The target was a dinitrogenase iron-molybdenum cofactor biosynthesis protein from Arcobacteraceae.

Target sequence: MIAIPLNKSSSTTISDLYGNAPYFALLNPTTGSFTVEENIGCGNGLDTAKFVKDLGVTSTIFFHMGEGVFNYLNENEIKVFSATKMYLSIEDIYRSLLENSCKIVTKHNCESLLDPGTASCACECEDRS

Starting minibinder, 63 residues: SPVSPEAMADLRERARRVREFAARRGGMNPKVVAYKRFMAQMILNQYPGVPEERFYRLLRELL

Predicted structure:
């Protein structure tokens, strides 16, 4: 089972949110069947991560995720994939899963993948001035 | 109920994508069956008035 964050129960694209995503799709990659669940932890990253763990999934996917959320999921042996793009369709995600081409996040590569808002740090014109 | 032109176009495109996926994988293996089921469910989720059998009929016609 893979958990996929959604903005609406009928969404066809991944949410760019994780902890603030109001819904998750639970997709069975073996059968192609899915259900949509309300995120009872919505509004809090760790509450969302606990909700996702309690769903019994073996993997999840995100566009934006906090490091604390990643650490919690990783420590609980949930594989974390990066969508790497905004607005990626759930169909494209599933096709990538079936082809084993999803980008896995590990402790070695997570800094560049978890927070695309690292661009906001570049926009700060930080103390390298 | 009649299927809207927009829903019908989406059904045809999804059926085409299933056929292409099947062709790349050498036919109707378990992964292709799962992908087909997923696509049908996405259609039902997006267009709850569309009969599931409509999509499967399109797939048979394309094969």
């Amino acid at each position: 089972m893979i958990a996929i964050p959604l903005n609406k129960s009928s969404s066809t694209t991944i949410s760019d949110l994780y902890g603030n995503a109001p819904y998750f799709a639970l997709l069975n990659p073996t059968t192609g069947s899915f259900t949509v669940e309300e995120n009872i932890g919505c509004g809090n990253g760790l509450d969302t991560a606990k909700f996702v763990k309690d769903l019994g999934v073996t993997s999840t996917i995100f566009f934006h995720m906090g490091e604390g959320v990643f650490n919690y999921l990783n420590e609980n042996e949930i594989k974390v994939f990066s969508a790497t793009k905004m607005y990626l369709s759930i169909e494209d995600i599933y096709r990538s899963l079936l082809e084993n081409s999803c980008k896995i996040v590990t402790k070695h590569n997570c800094e560049s993948l978890l927070d695309p808002g690292t661009a906001s740090c570049a926009c700060e014109c930080e103390d390298r001035s | 109920s009649p299927v809207s032109p927009e829903a019908m176009a989406d059904l045809r495109e999804r059926a085409r994508r299933v056929r292409e996926f099947a062709a790349r994988r050498g036919g109707m293996n378990p992964k292709v069956v799962a992908y087909k089921r997923f696509m049908a469910q996405m259609i039902l989720n997006q267009y709850p008035g569309v009969p599931e059998e409509r999509f499967y009929r399109l797939l048979r016609e394309l094969l």

The site on the target comprised a helix bearing Ile90, Glu91, Tyr94, Arg95, Leu98 and Glu99, a strand around Phe34, and a loop including Ser9 to Thr12. The binder's first helix met the target helix, while its second lay across all three elements. Each design was made from the best so far, called the incumbent. Every structure and binding verdict here came from computation, not from experiment.

## Design 1: Phe38→Val

Binder Phe38, on the second helix, nestled among target Leu27, Gly32, Phe34, Ile90, Glu91 and Tyr94. Applied to the starting design, Phe38→Val was predicted to disfavor binding strongly. No reliable bound arrangement emerged, probably because valine was too short to fill this largely hydrophobic pocket.

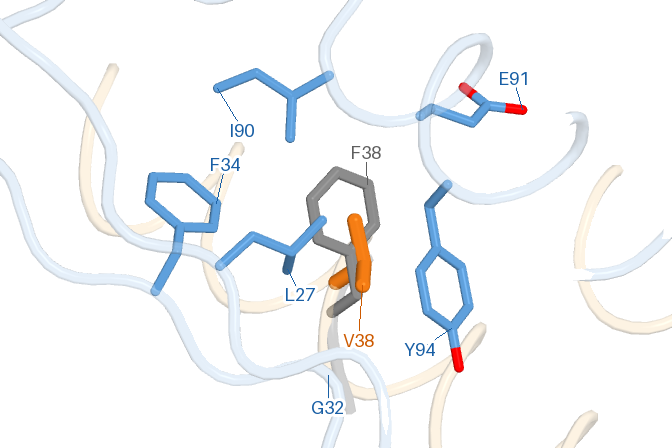
Phe38→Val, with the old side chain gray, the new one orange, and target Leu27, Gly32, Phe34, Ile90, Glu91 and Tyr94 blue. Only one of the repeated predictions is pictured each time, with dashes for its possible hydrogen bonds; a bond that most other predictions lack is treated as absent in the text.

## Design 2: Asn45→Tyr

Binder Asn45, farther along that helix, hydrogen-bonded to the backbone of target Ser9 and touched Phe34. With Asn45→Tyr, modelled binding improved, and this design became the incumbent. The tyrosine hydrogen-bonded to the backbones of target Ser9 and Ser11 and lay against Ser9 through Thr12, Phe34 and Val36. Its ring apparently bridged loop and strand while still offering a polar tip.

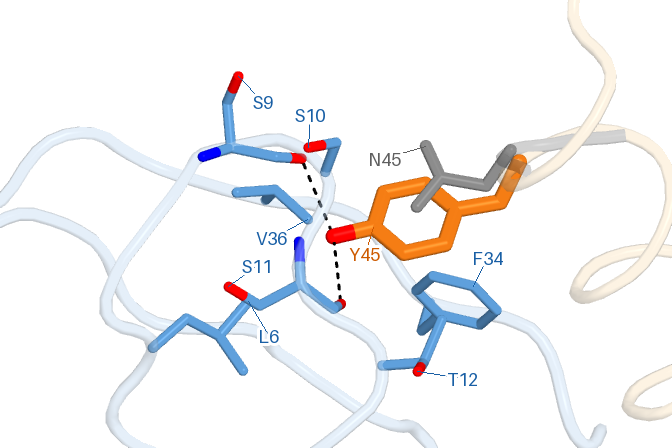
Asn45→Tyr beside target Ser9 to Thr12, Phe34 and Val36.

## Design 3: Arg37→Ser

Binder Arg37, on the second helix, only grazed target Thr31 and Ser33. For Arg37→Ser, the computed verdict was strongly unfavorable. The variant could not be placed on the target with confidence, a result that the arginine's sparse contacts did not explain.

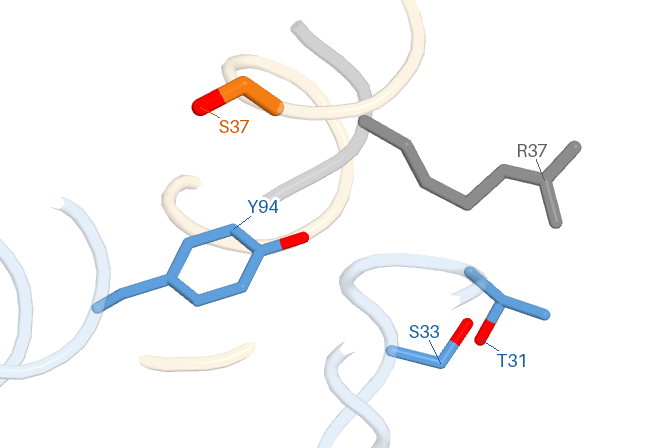
Arg37→Ser, laid onto the incumbent's pose, near target Thr31, Ser33 and Tyr94.

## Design 4: Gln41→Arg and Ile43→Thr

On the binder's second helix, Gln41 touched target Ser33 and Phe34, hydrogen-bonding to the former and to the latter's backbone; Ile43 had no lasting target contact. Relative to the incumbent, Gln41→Arg with Ile43→Thr strengthened the predicted association, and both were carried forward. Arg41 retained the packing and backbone bond at target Phe34 but gave up Ser33, while Thr43 found no steady partner. The contacts did not account for the gain, and neither mutation could be credited alone.

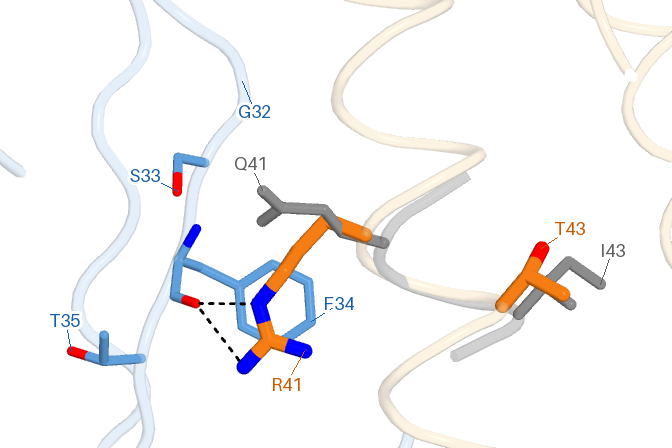
Gln41→Arg and Ile43→Thr, with target Gly32 to Thr35.

## Design 5: Arg24→Lys and Phe38→Leu

Binder Arg24, on the first helix, formed a salt bridge with target Glu99 near the like-charged Arg95, and binder Phe38 occupied its pocket. Together, Arg24→Lys and Phe38→Leu greatly decreased the binder's expected affinity. Lysine preserved the charge pattern, but leucine no longer reached target Leu27 or Ile90. Elsewhere, binder Arg17 lost its salt bridge to target Glu91, although binder Ala34 and Met42 gained packing. An underfilled pocket seemed the likelier cause.

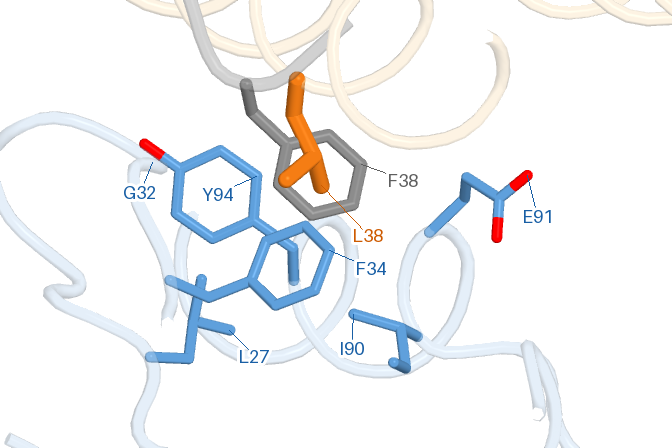
Phe38→Leu among target Leu27, Gly32, Phe34, Ile90, Glu91 and Tyr94.

## Design 6: Phe38→Leu

Phe38→Leu was next made alone, replacing the binder ring between target Phe34 and Tyr94. Predicted affinity after this mutation was sharply reduced, and no dependable complex was obtained. Leucine therefore sufficed for a large loss without Arg24→Lys, suggesting that the pocket required the ring's size and shape as well as hydrophobicity.

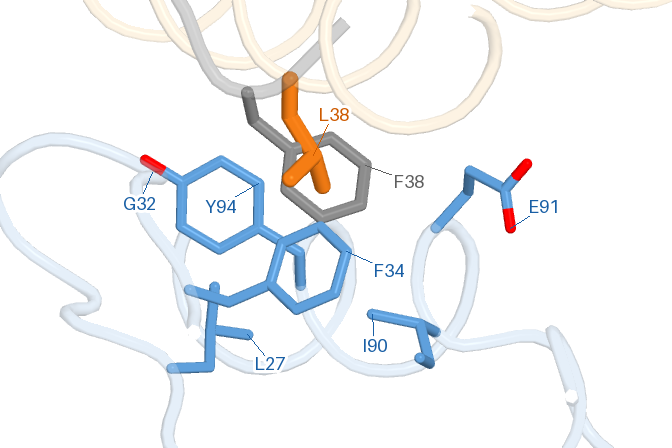
Phe38→Leu alone, with target Leu27, Phe34, Ile90 and Tyr94.

## Design 7: Arg24→Tyr and Arg41→Met

Binder Arg24 paired with target Glu99, and binder Arg41 bonded to the backbone of target Phe34. Applied to the incumbent, Arg24→Tyr and Arg41→Met heavily disfavored modelled binding. Tyr24 had no persistent contact, and Met41 rested on Phe34 without the hydrogen bond. Either lost polar interaction could have been responsible.

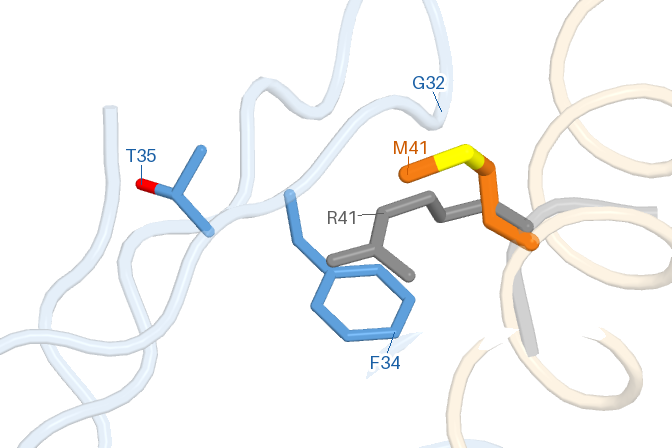
Arg41→Met beside target Gly32, Phe34 and Thr35.

## Design 8: Arg17→Glu and Phe38→Ile

Binder Arg17, on the first helix, lay against target Glu91 in a salt bridge, and binder Phe38 filled the adjoining pocket. With Arg17→Glu and Phe38→Ile, computed binding deteriorated severely, leaving no credible placement. Glutamate probably repelled Glu91, and isoleucine presumably fitted as poorly as valine and leucine, but the effects were not separated.

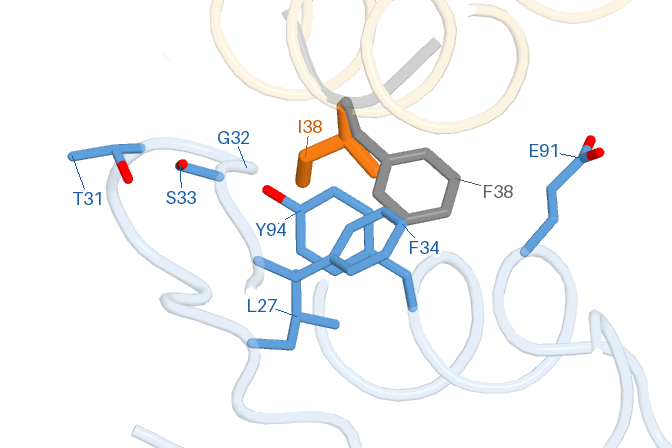
Phe38→Ile, laid onto the incumbent's pose, among target Leu27, Phe34, Glu91 and Tyr94.

## Design 9: Arg37→Tyr

In the incumbent, binder Arg37 merely brushed target Thr31. For Arg37→Tyr, the predicted verdict was highly unfavorable. The tyrosine made no steady contact, the binder shifted, and its Arg41 lost the bond to the backbone of target Phe34. Since both a small and a large neutral replacement fared badly, arginine's charge or helix-forming tendency may have mattered.

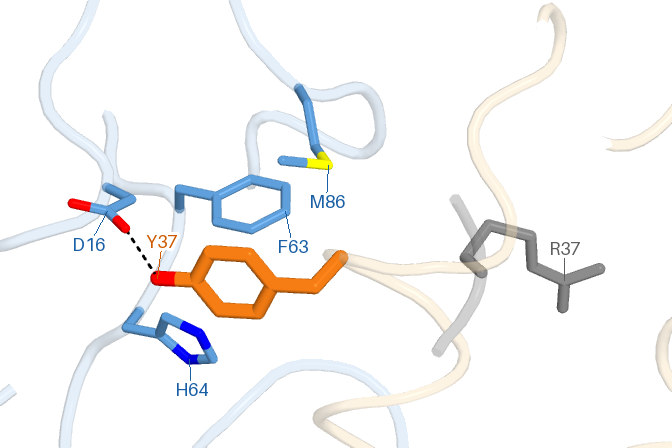
Arg37→Tyr, with the old binder laid onto the new pose and target Asp16, Phe63, His64 and Met86 drawn.

## Design 10: Leu11→Ile and Tyr45→Asn

Binder Leu11, on the first helix, had no regular target partner, whereas Tyr45 spanned the target's loop and strand. Relative to the incumbent, Leu11→Ile with Tyr45→Asn greatly weakened the modelled association. Asn45 held only the backbone bond to target Ser9 and contact with Phe34. Elsewhere the binder gained contacts at target Thr31 and Gly32 and lost some at Leu98 and Glu99. Removal of the tyrosine was the probable cause, though Leu11→Ile may have contributed.

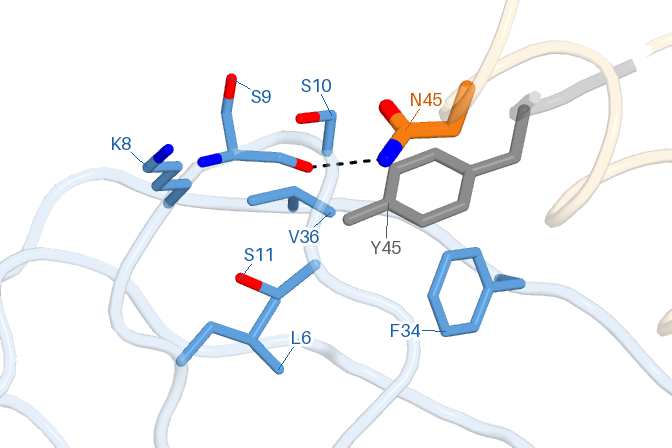
Tyr45→Asn beside target Lys8 to Ser11, Phe34 and Val36.

## Design 11: Ser1→Asn and Met42→Ile

The binder's terminal Ser1 made no consistent target contact, while Met42, on the second helix, leaned on target Phe34 and Ile90. Within the binder, Ser1→Asn and Met42→Ile decreased expected affinity by a wide margin. Ile42 touched target Thr12 and Phe34 but missed Ile90, and binder Tyr45 lost its packing against target Ser11. A branched side chain perhaps fitted less well than flexible methionine, although that mutation was not tested alone.

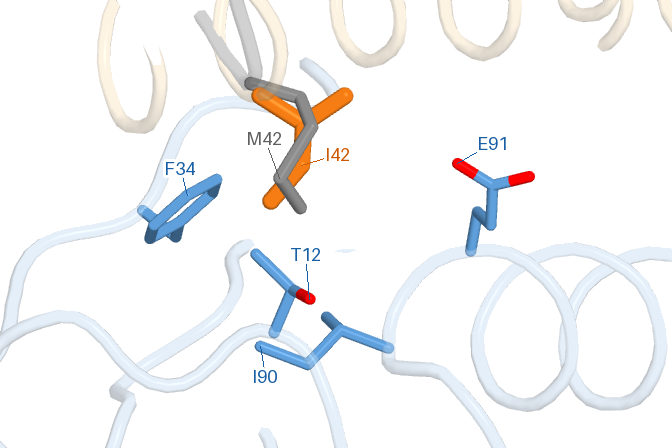
Met42→Ile among target Thr12, Phe34, Ile90 and Glu91.

## Design 12: Arg24→Asp and Tyr35→Asp

Binder Arg24 paired with target Glu99, and binder Tyr35, on the second helix, hydrogen-bonded to target Glu91 while lying along Tyr94, Arg95 and Leu98. Predicted affinity after Arg24→Asp and Tyr35→Asp was much reduced, with no trustworthy bound structure. The pair removed a salt bridge and an aromatic surface, and plausibly added repulsion from the target's glutamates.

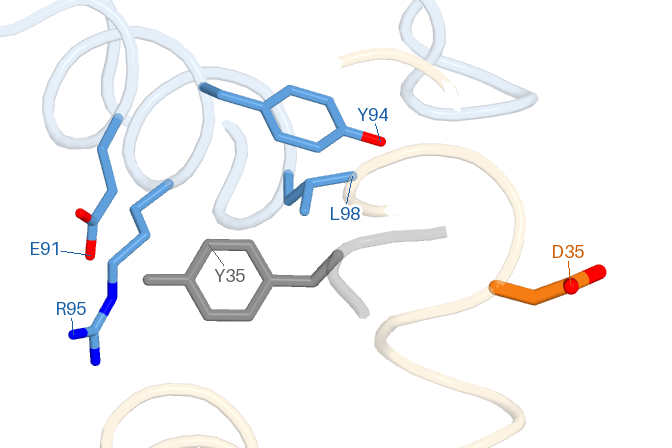
Tyr35→Asp, laid onto the incumbent's pose, against target Glu91, Tyr94, Arg95 and Leu98.

## Design 13: Tyr35→Lys and Tyr45→Glu

Binder Tyr35 engaged the target helix, and Tyr45 the target loop and strand. Applied to the incumbent, Tyr35→Lys and Tyr45→Glu were computed to disfavor binding strongly. No convincing complex emerged, presumably because flexible, charged side chains could not reproduce the rings' packing. Each mutation's share remained unknown.

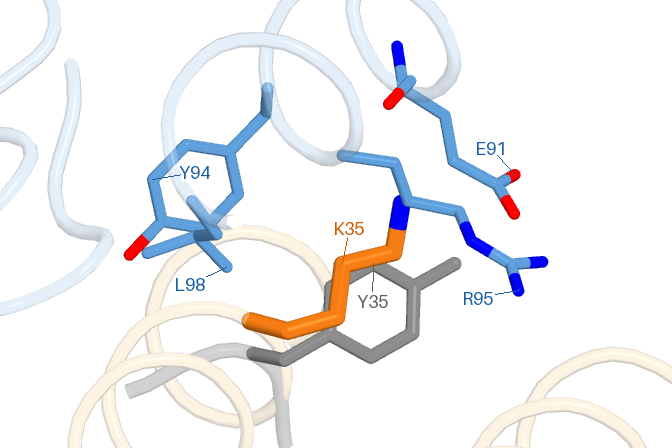
Tyr35→Lys, laid onto the incumbent's pose, against target Glu91, Tyr94, Arg95 and Leu98.

## Design 14: Arg25→Glu

Binder Arg25, on the first helix, made only glancing contact with target Leu98. With Arg25→Glu, predicted binding remained about the same, and the incumbent was retained. Glu25 had no stable partner, and binder Met42 lost contact with target Ile90. Tolerance of a charge reversal suggested a peripheral position.

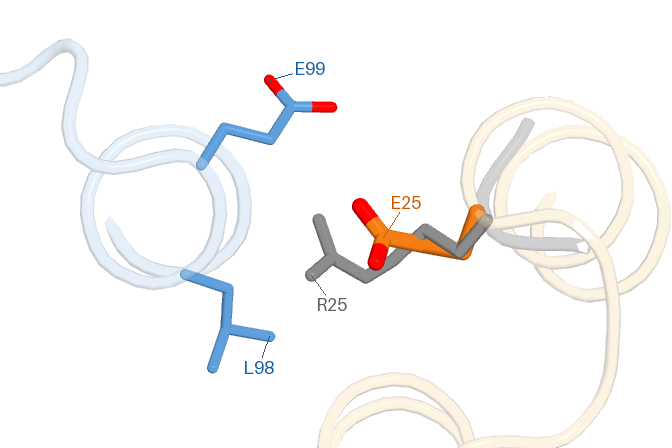
Arg25→Glu near target Leu98 and Glu99.

## Design 15: Arg25→Gln

The same binder arginine, just reaching target Leu98, was then replaced by a neutral amide. For Arg25→Gln, the modelled verdict was favorable, and this design became the incumbent. Gln25 only skimmed target Glu99, so direct contacts explained little. A neutral residue may have suited the mixed charges of target Arg95 and Glu99 better than either arginine or glutamate.

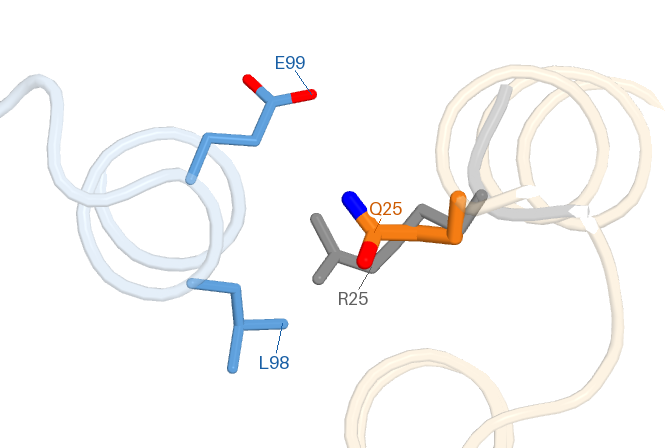
Arg25→Gln near target Leu98 and Glu99.

## Design 16: Val18→Ile and Tyr45→Asn

Binder Val18, on the first helix, lacked a steady target contact, while Tyr45 covered target Ser9 through Thr12, Phe34 and Val36. Relative to the incumbent, Val18→Ile with Tyr45→Asn greatly weakened the predicted association. Asn45 again reached only target Ser9 and Phe34. Binder Met42 traded target Ile90 for Thr12, and binder Arg14 gained a salt bridge to target Glu91. Although Val18→Ile was not isolated, designs 2 and 10 also pointed to the importance of the tyrosine.

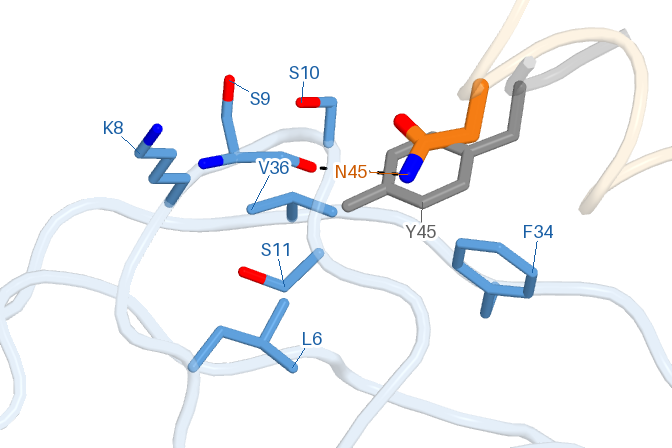
Tyr45→Asn with target Leu6, Lys8 to Ser11, Phe34 and Val36.

## The best design and the target's preferences

Design 15 was the best overall, carrying Arg25→Gln, Gln41→Arg, Ile43→Thr and Asn45→Tyr. It was predicted to bind far better than the starting design, with a confidently modelled interface.

Final sequence: SPVSPEAMADLRERARRVREFAARQGGMNPKVVAYKRFMARMTLYQYPGVPEERFYRLLRELL

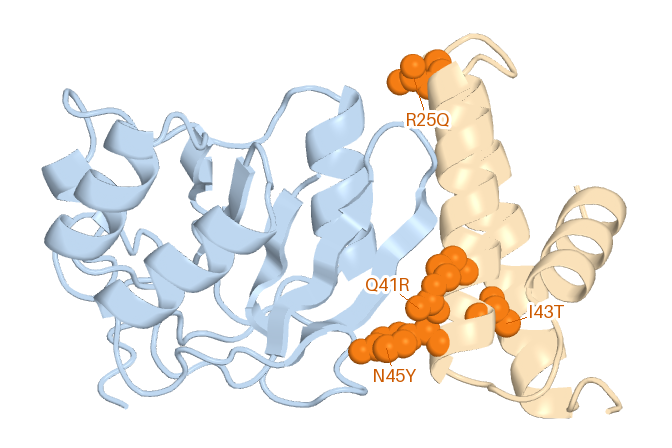
The final complex, with the target pale blue, the binder pale orange, and side chains that differ from the start as orange spheres.

The predictions favored an aromatic face on the binder's second helix: Phe38 in the hydrophobic pocket, Tyr45 across the target's loop and strand, and, on evidence from paired mutations, Tyr35 against the target helix. Paired mutations also suggested keeping flexible Met42, a hydrogen-bond donor such as Arg41 for the target's strand backbone, and positive residues at binder positions 17 and 24 opposite target Glu91 and Glu99. At the rim, the models preferred binder Gln25 and Arg37, despite their faint contacts.

The changes to avoid, by these predictions, were aliphatic residues at binder position 38, serine or tyrosine at 37, and a return to asparagine at 45. Charged replacements for the interface tyrosines and acidic groups facing the target's glutamates were also disfavored, though tested only in combination.